# An antibody Fv against an ArsR-type helix-turn-helix protein

Target, an HTH arsR-type domain-containing protein from Bacteroidota (possibly one domain of it): MKKKNTDIFGALADPNRRKILMLLSAGILSVSALAEQFEVSRPAISKHIKVLEENNLVTVTDQGRERLCELQQQGFLELYDWIKFYDAFWNEKFNNLENYLNKDL

Starting Fv: VH: QVQLVQSGAEVKKPGSSVKVSCKASGDTFLNLVISWVRQAPGQGLEWMGGIIVFYDFANYAPKFQDTVTITADKSTNTVYMEMRSLRSEDTAVYYCASFRAGIRASQALDPWGQGTLVTVSS VL: QSALTQPASVSGSPGQSITISCTGTSSNVGFGDSVSWYQQHPGKAPKLMIFDVSKRPSGVSNRFSGSKSGNTASLTISGLQVEDEADYYCSSHDSNTMHLVFGGGTKLTVL

Predicted starting complex, target first:
């Protein structure tokens, strides 16, 4: 059982992992093509991809001799739920303050 | 839904530069990948490069790597394509076109801007 | 010198079906499902007709269909009409370069 929220934020803390997610936001890439975009070793990129996969941020599938890497929704939904918790809380507090002050915001 | 409106036609001399704008309307500018595609008279479509707007990350076809710069201005929802060291063979219609970045991005270009004719002649 | 190969021209009569091919490589047409087709009438911007190999955008006639086998994608236009006369381009994402690549275009003539 992986840690909830702690694991997803740890996965996103590394700038290389965020760059991998950025590159995949424009389409599916082979792991080889991803590795070419970095100045670190291919094994280091594969390790980053594994961390992202373990946190449900990417899916890796085989196609011939290459591995297909693409974004996976489940990890992003966990992050979105965390954000929505705070958004709903602050929206409720903002609406109550607006009503009290009769403020047009 | 997104609409893309480009700046007007330009006439340039060889050796100069041109900067074409592509303004996005709608509420999703930050979610766009905006590509630039050119079409010389009587010729096909040629991908020049594109930008992932959220990240200000541009990539280019090798032919254009040294002469083209694509940038985004998030405050005006506008992407720019600047081409330097213009030659007569750069005479073309320049299109911007977009697809949405994200999970399962299709890379299908929709919508397209109306096109900007750039004429390079002495 | 286009990355994807299309026939230069095809022709058909009204009411017939025609097919336009688009051949690429294992890193683009053969990799994933990112093939799109565009129709371009003279003086107009291209219009998306097919995306993700076989899907139609809202407002595109079901006379247009797409398919793929290996490294070759196909656009089929059934019930050919005079207004279908245009240039047609395929495109694909390339998984090794992160680029969009286009075919050289096919001129469809309706006789």

The site ran from a target helix bearing Met22 through Ala26 into the Gly27 to Ser30 loop, and took in strand residues such as Gln63, Leu68 and Leu71. Numbering is sequential along each chain, not by an antibody scheme; antibody residues are marked heavy or light, and all others are the target's. Every structure came from a model, and every effect on binding was predicted by scoring those structures, not measured.

## Light CDR3 and heavy CDR2

The first variant, light S95F, replaced a serine that touched Leu29 and shared a backbone hydrogen bond with Ser30. The score was essentially unchanged, and the starting Fv remained the working design. The ring kept both interactions and added Ile28, Glu66 and Leu68, so a wider footprint alone was not enough.

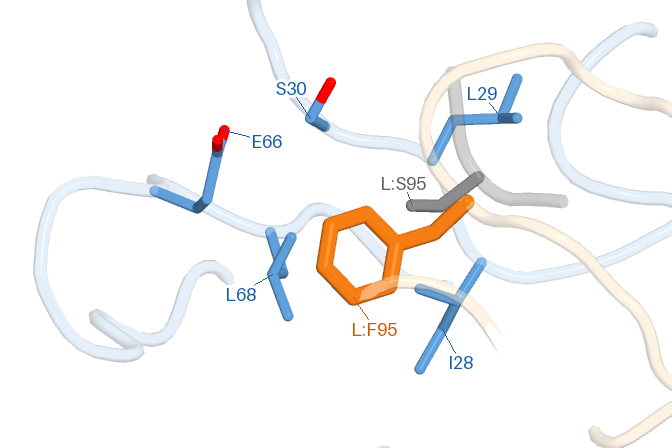
Light S95F near target Ile28, Leu29, Ser30, Glu66 and Leu68, with the old side chain gray, the new one orange and target residues blue. The close-ups each come from a single predicted structure, whose polar contacts are dashed; some don't hold up in repeat predictions, and the text doesn't count them.

Heavy F57Y added a hydroxyl to a ring resting against Met22 and Leu23. It scored about level and was not kept. Tyrosine met the same two residues, suggesting that the ring did the work.

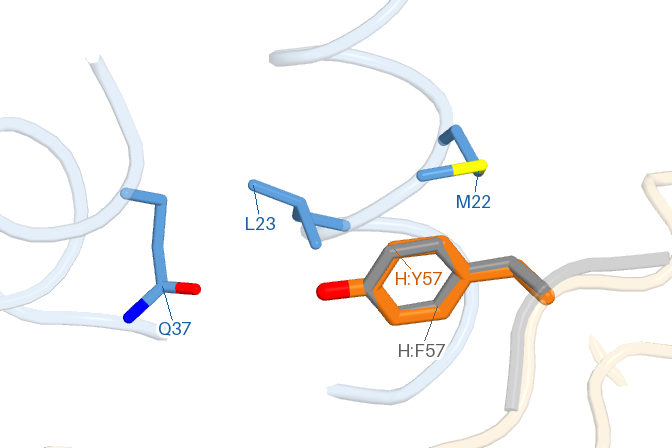
Heavy F57Y beside target Met22, Leu23 and Gln37.

Heavy I52M, at a contact with Met22 and Ala26, was paired with light N96Q, at a hydrogen bond to Ser30. This variant was inferior by the score. Methionine retained only Met22, glutamine merely grazed Ala33 and Glu36, and light His93 and light Ser95 lost their bonds to the target loop. The longer side chains may have unsettled a close fit.

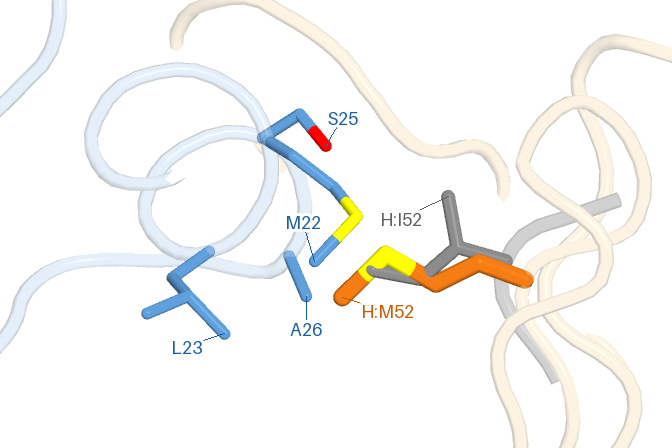
Heavy I52M beside target Met22, Leu23, Ser25 and Ala26.

## Heavy CDR3 and the light-chain loops

Heavy A101L, heavy Q107F and light F31Y came together. The original residues had, respectively, touched Ser25, hydrogen-bonded to the Ala26 backbone, and lain against Ile28, Gln63 and Leu68. The score judged the variant far inferior, and no reliable binding pose emerged. All three added bulk, so crowding was plausible, though none could be singled out.

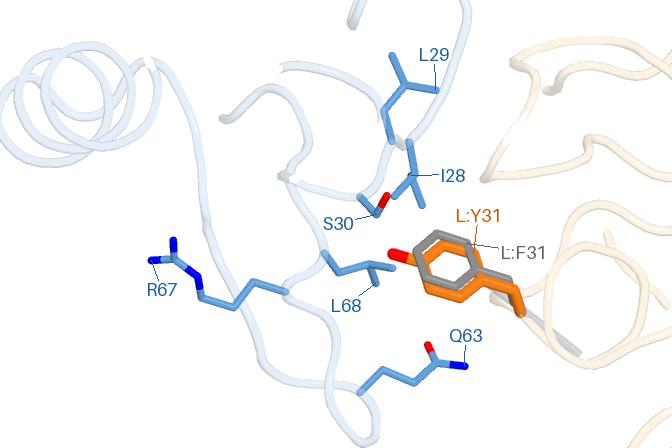
Light F31Y laid onto the earlier design's pose, near target Ile28, Gln63 and Leu68.

Heavy A105P replaced an alanine that only brushed Ser25 and Ala26, while light S95F was tried again at Leu29 and Ser30. Superior by the score, the pair became the working design. Proline settled against Ala26 and Gly27, phenylalanine again reached Ile28, Glu66 and Leu68, and heavy Arg104 gained a salt bridge to Glu70. Since light S95F alone had been neutral, proline probably made the difference, perhaps by stiffening its loop, though it may have needed the phenylalanine too.

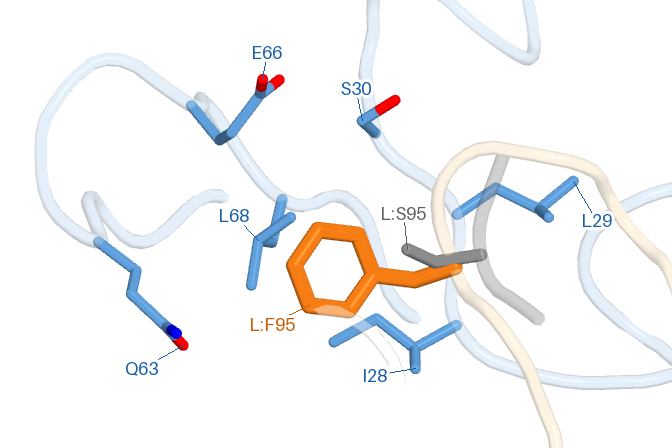
Light S95F among target Ile28, Leu29, Ser30, Gln63, Glu66 and Leu68.

The next variant combined heavy Y55H at a Met22 contact, heavy R104H at the Glu70 salt bridge, and light N96Y at the Ser30 hydrogen bond. It was far inferior by the score and could not be placed confidently on the target. Histidine is shorter than arginine and mostly uncharged, and tyrosine is much larger than asparagine, so both polar links may have failed.

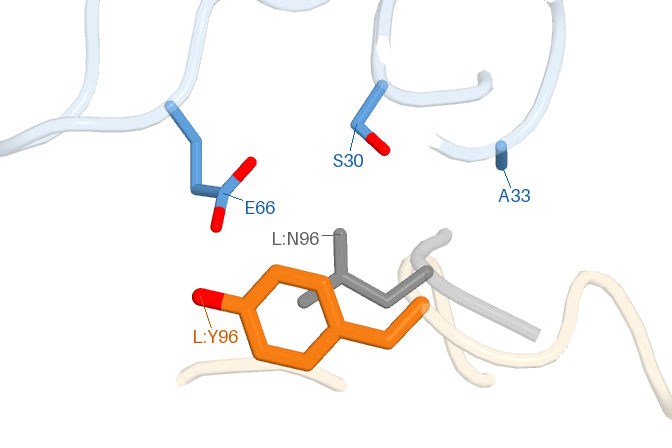
Light N96Y laid onto the earlier design's pose, near target Ser30, Ala33 and Glu66.

## Around the target helix

Heavy Y55G removed a ring from Met22, alongside heavy I34V and light H99Y, both at positions without steady target contact. The score rated this variant superior, and all three were carried forward. Glycine hardly reached Met22 and the other two stayed clear, but heavy Ile52 gained Leu23 and heavy Phe57 gained Lys19. A few contacts faded, including that of light Phe95 with Leu29. Removing the ring may have let heavy CDR2 sit closer, but no substitution was tested separately.

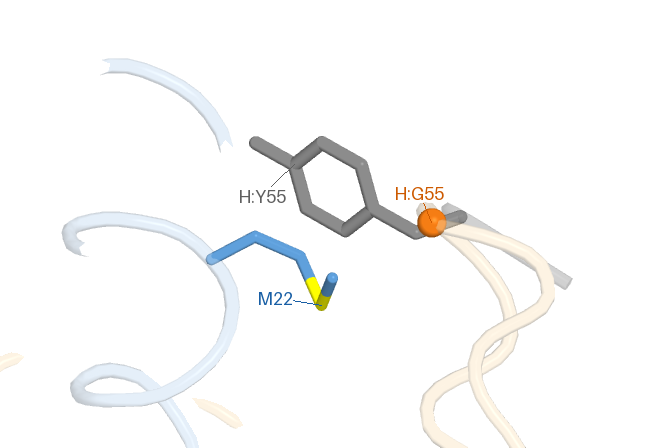
Heavy Y55G beside target Met22.

Heavy I52V trimmed one carbon from a side chain now touching Met22, Leu23 and Ala26. The result was inferior by the score. Valine held only Met22, as methionine had, suggesting that both the reach and the branched shape of isoleucine mattered.

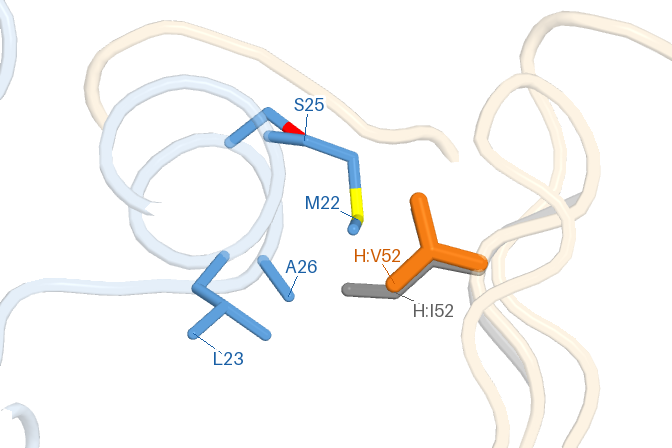
Heavy I52V beside target Met22, Leu23, Ser25 and Ala26.

Light M98H exchanged a methionine lying against Leu29 and Gln37. It scored as inferior to the working design. Histidine lost Gln37 and scarcely met Leu29; a rigid, polar ring probably followed this surface less well than a flexible, nonpolar chain.

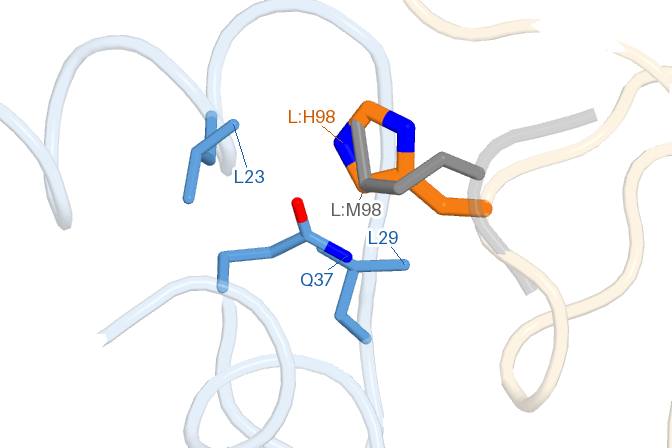
Light M98H near target Leu23, Leu29 and Gln37.

Heavy I52P altered the contact with Met22, Leu23 and Ala26, heavy F99Y another with Ala26, and light F31P the one with Ile28, Gln63 and Leu68. By the score this was far inferior, and its pose was uncertain. The prolines shortened two contacting side chains and may have distorted their loops, though the tyrosine could also have contributed.

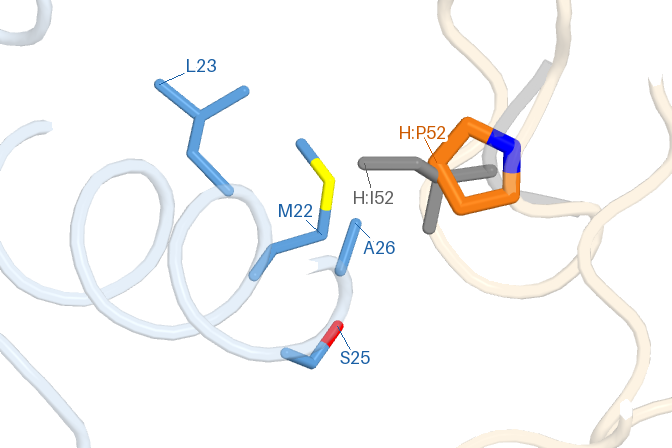
Heavy I52P laid onto the earlier design's pose, near target Met22, Leu23, Ser25 and Ala26.

## The target loop and its surroundings

Light D33N neutralized an aspartate that had no steady target contact. It proved superior by the score and joined the working design. Asparagine made no steady contact either. Light Phe95 traded Gln63 for Leu29, and light His93 lost its bond to the Ile28 backbone. These shifts did not explain the gain; removing a negative charge from a face approaching Glu66 and Glu70 was one possibility.

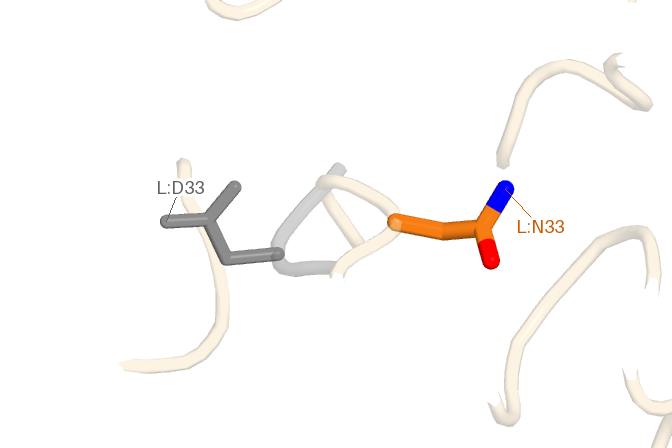
Light D33N, with no target residue close enough to be drawn.

Heavy Q107M replaced the glutamine bonded to the Ala26 backbone, and light F95W enlarged the ring against Ile28, Leu29, Glu66 and Leu68. The score barely moved, and neither was kept. Methionine exchanged the hydrogen bond for contact with Ala26 and Gly27, while tryptophan lost Leu29, reached Gln63 and kept a backbone bond to Ser30. Gains and losses may have cancelled.

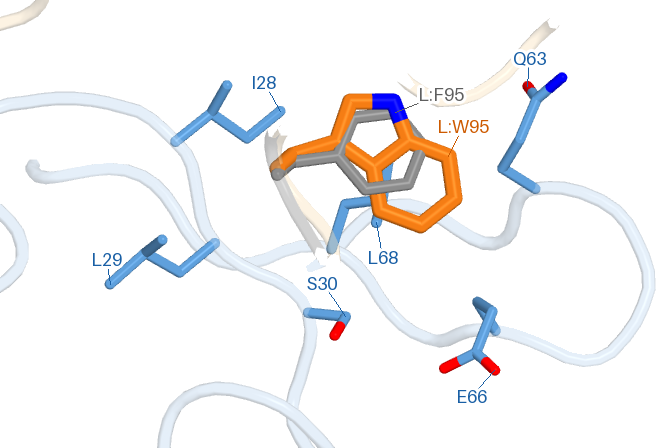
Light F95W among target Ile28, Leu29, Ser30, Gln63, Glu66 and Leu68.

## Heavy CDR3 and the flanking contacts

Heavy G102F put a ring on a glycine that bonded backbone to backbone with Ser25. The score found it inferior. The bond survived and the ring touched Ser25 and Leu71, but heavy Ile103 lost Leu71 and Phe76, and heavy Pro105 lost Ala26. The new side chain apparently displaced its neighbors.

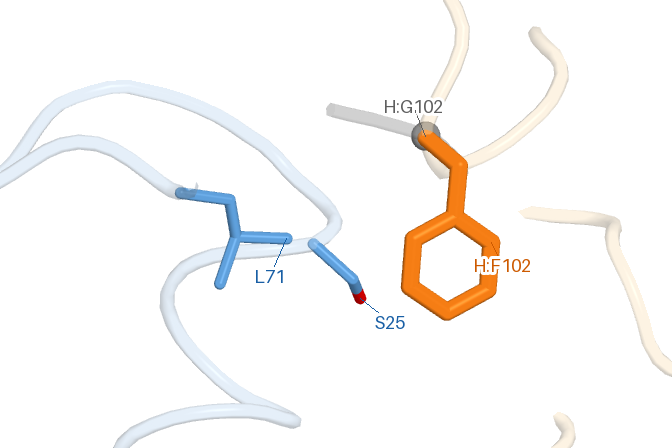
Heavy G102F beside target Ser25 and Leu71.

Heavy F57V shrank the ring spanning Lys19, Met22, Leu23 and Gln37, while heavy P105E changed the residue against Ala26 and Gly27. Together they were far inferior by the score. Valine retained only Met22, glutamate had no steady contact, and heavy Ile52 lost Leu23. Thinner hydrophobic cover at both places was the likely cause.

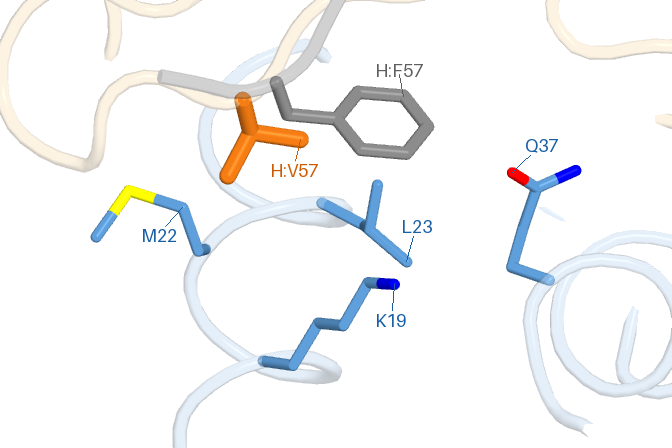
Heavy F57V near target Lys19, Met22, Leu23 and Gln37.

Heavy V33R, where valine just grazed Ala26, came with light F95M, where the ring met Ile28, Leu29, Glu66 and Leu68. This variant scored as far inferior, with no dependable pose. A long, charged arginine may not have fitted beside Ala26, but its effect could not be separated from that of methionine.

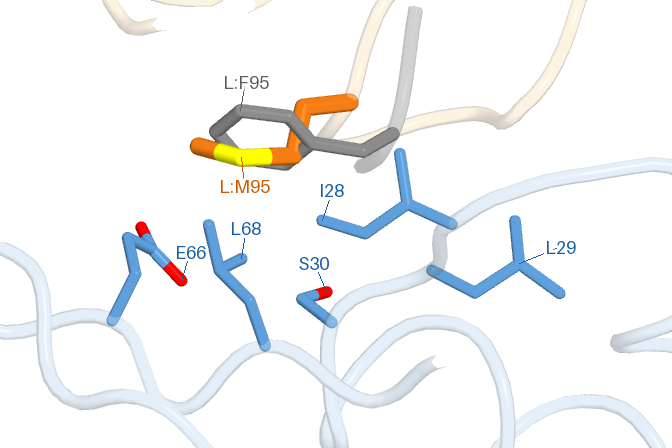
Light F95M laid onto the earlier design's pose, near target Ile28, Leu29, Ser30, Glu66 and Leu68.

Heavy I103F changed the contact with Leu71 and Phe76, and light F31L that with Ile28, Gln63 and Leu68. The pair was comparable by the score, so the working design stood. Phenylalanine kept both partners and added Gln73, while leucine touched Gln63 and Glu66 but lost Ile28 and Leu68. Either both were tolerated or one offset the other.

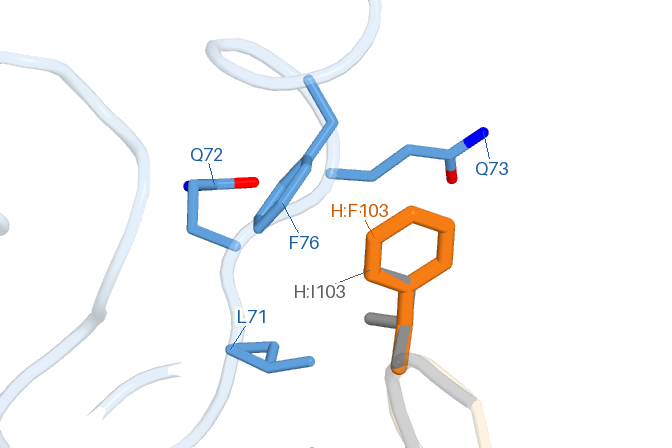
Heavy I103F beside target Leu71, Gln72, Gln73 and Phe76.

Heavy I103S, heavy P105S and light F95S put serine in place of residues covering, respectively, Leu71 and Phe76; Ala26 and Gly27; and Ile28, Leu29, Glu66 and Leu68. The variant was far inferior by the score. Neither heavy-chain serine held a steady contact, and light Ser95 kept only Leu29 and its backbone bonds to Ser30. Small polar side chains presumably left too much nonpolar surface uncovered.

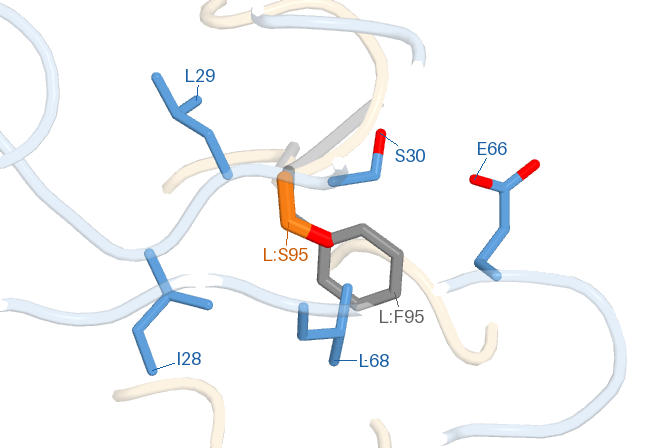
Light F95S near target Ile28, Leu29, Ser30, Glu66 and Leu68.

## The whole interface

The best design carried heavy I34V, Y55G and A105P with light D33N, S95F and H99Y. It was far superior to the start by the score, and its predicted interface was confident.

Final Fv: VH: QVQLVQSGAEVKKPGSSVKVSCKASGDTFLNLVVSWVRQAPGQGLEWMGGIIVFGDFANYAPKFQDTVTITADKSTNTVYMEMRSLRSEDTAVYYCASFRAGIRPSQALDPWGQGTLVTVSS VL: QSALTQPASVSGSPGQSITISCTGTSSNVGFGNSVSWYQQHPGKAPKLMIFDVSKRPSGVSNRFSGSKSGNTASLTISGLQVEDEADYYCSSHDFNTMYLVFGGGTKLTVL

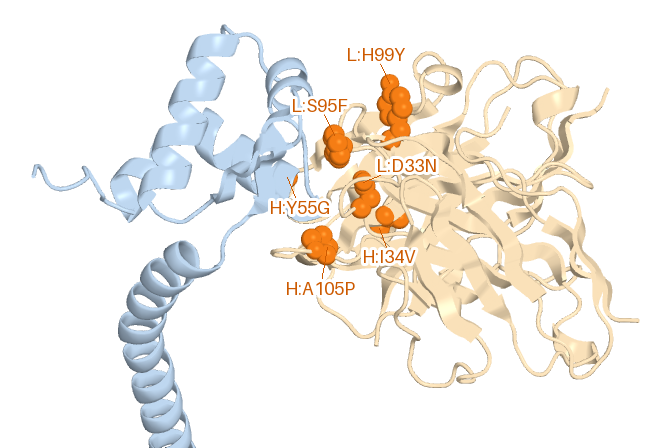
The final complex, with the target pale blue, the Fv pale orange and side chains that differ from the start as orange spheres.

The predictions favored close-fitting nonpolar cover of the target helix: isoleucine at heavy 52 and an aromatic ring at heavy 57 over Met22 and Leu23, with proline at heavy 105 against Ala26 and Gly27. They favored glycine at heavy 102, bonded to Ser25, leaving room for a sizeable hydrophobic residue at heavy 103 to reach Leu71 and Phe76. Along the target loop, they supported methionine at light 98, an aromatic ring at light 95 in company with heavy Pro105, and neutral asparagine at the noncontacting light 33. The best model also retained the polar links from heavy Arg104 to Glu70 and light Asn96 to Ser30, though neither was tested alone.

The predictions argued against bulk at heavy 102, a shorter side chain at heavy 52, histidine at light 98, and stripping several hydrophobic contacts at once. Extra contacts were not expected to help when they came at a neighbor's expense.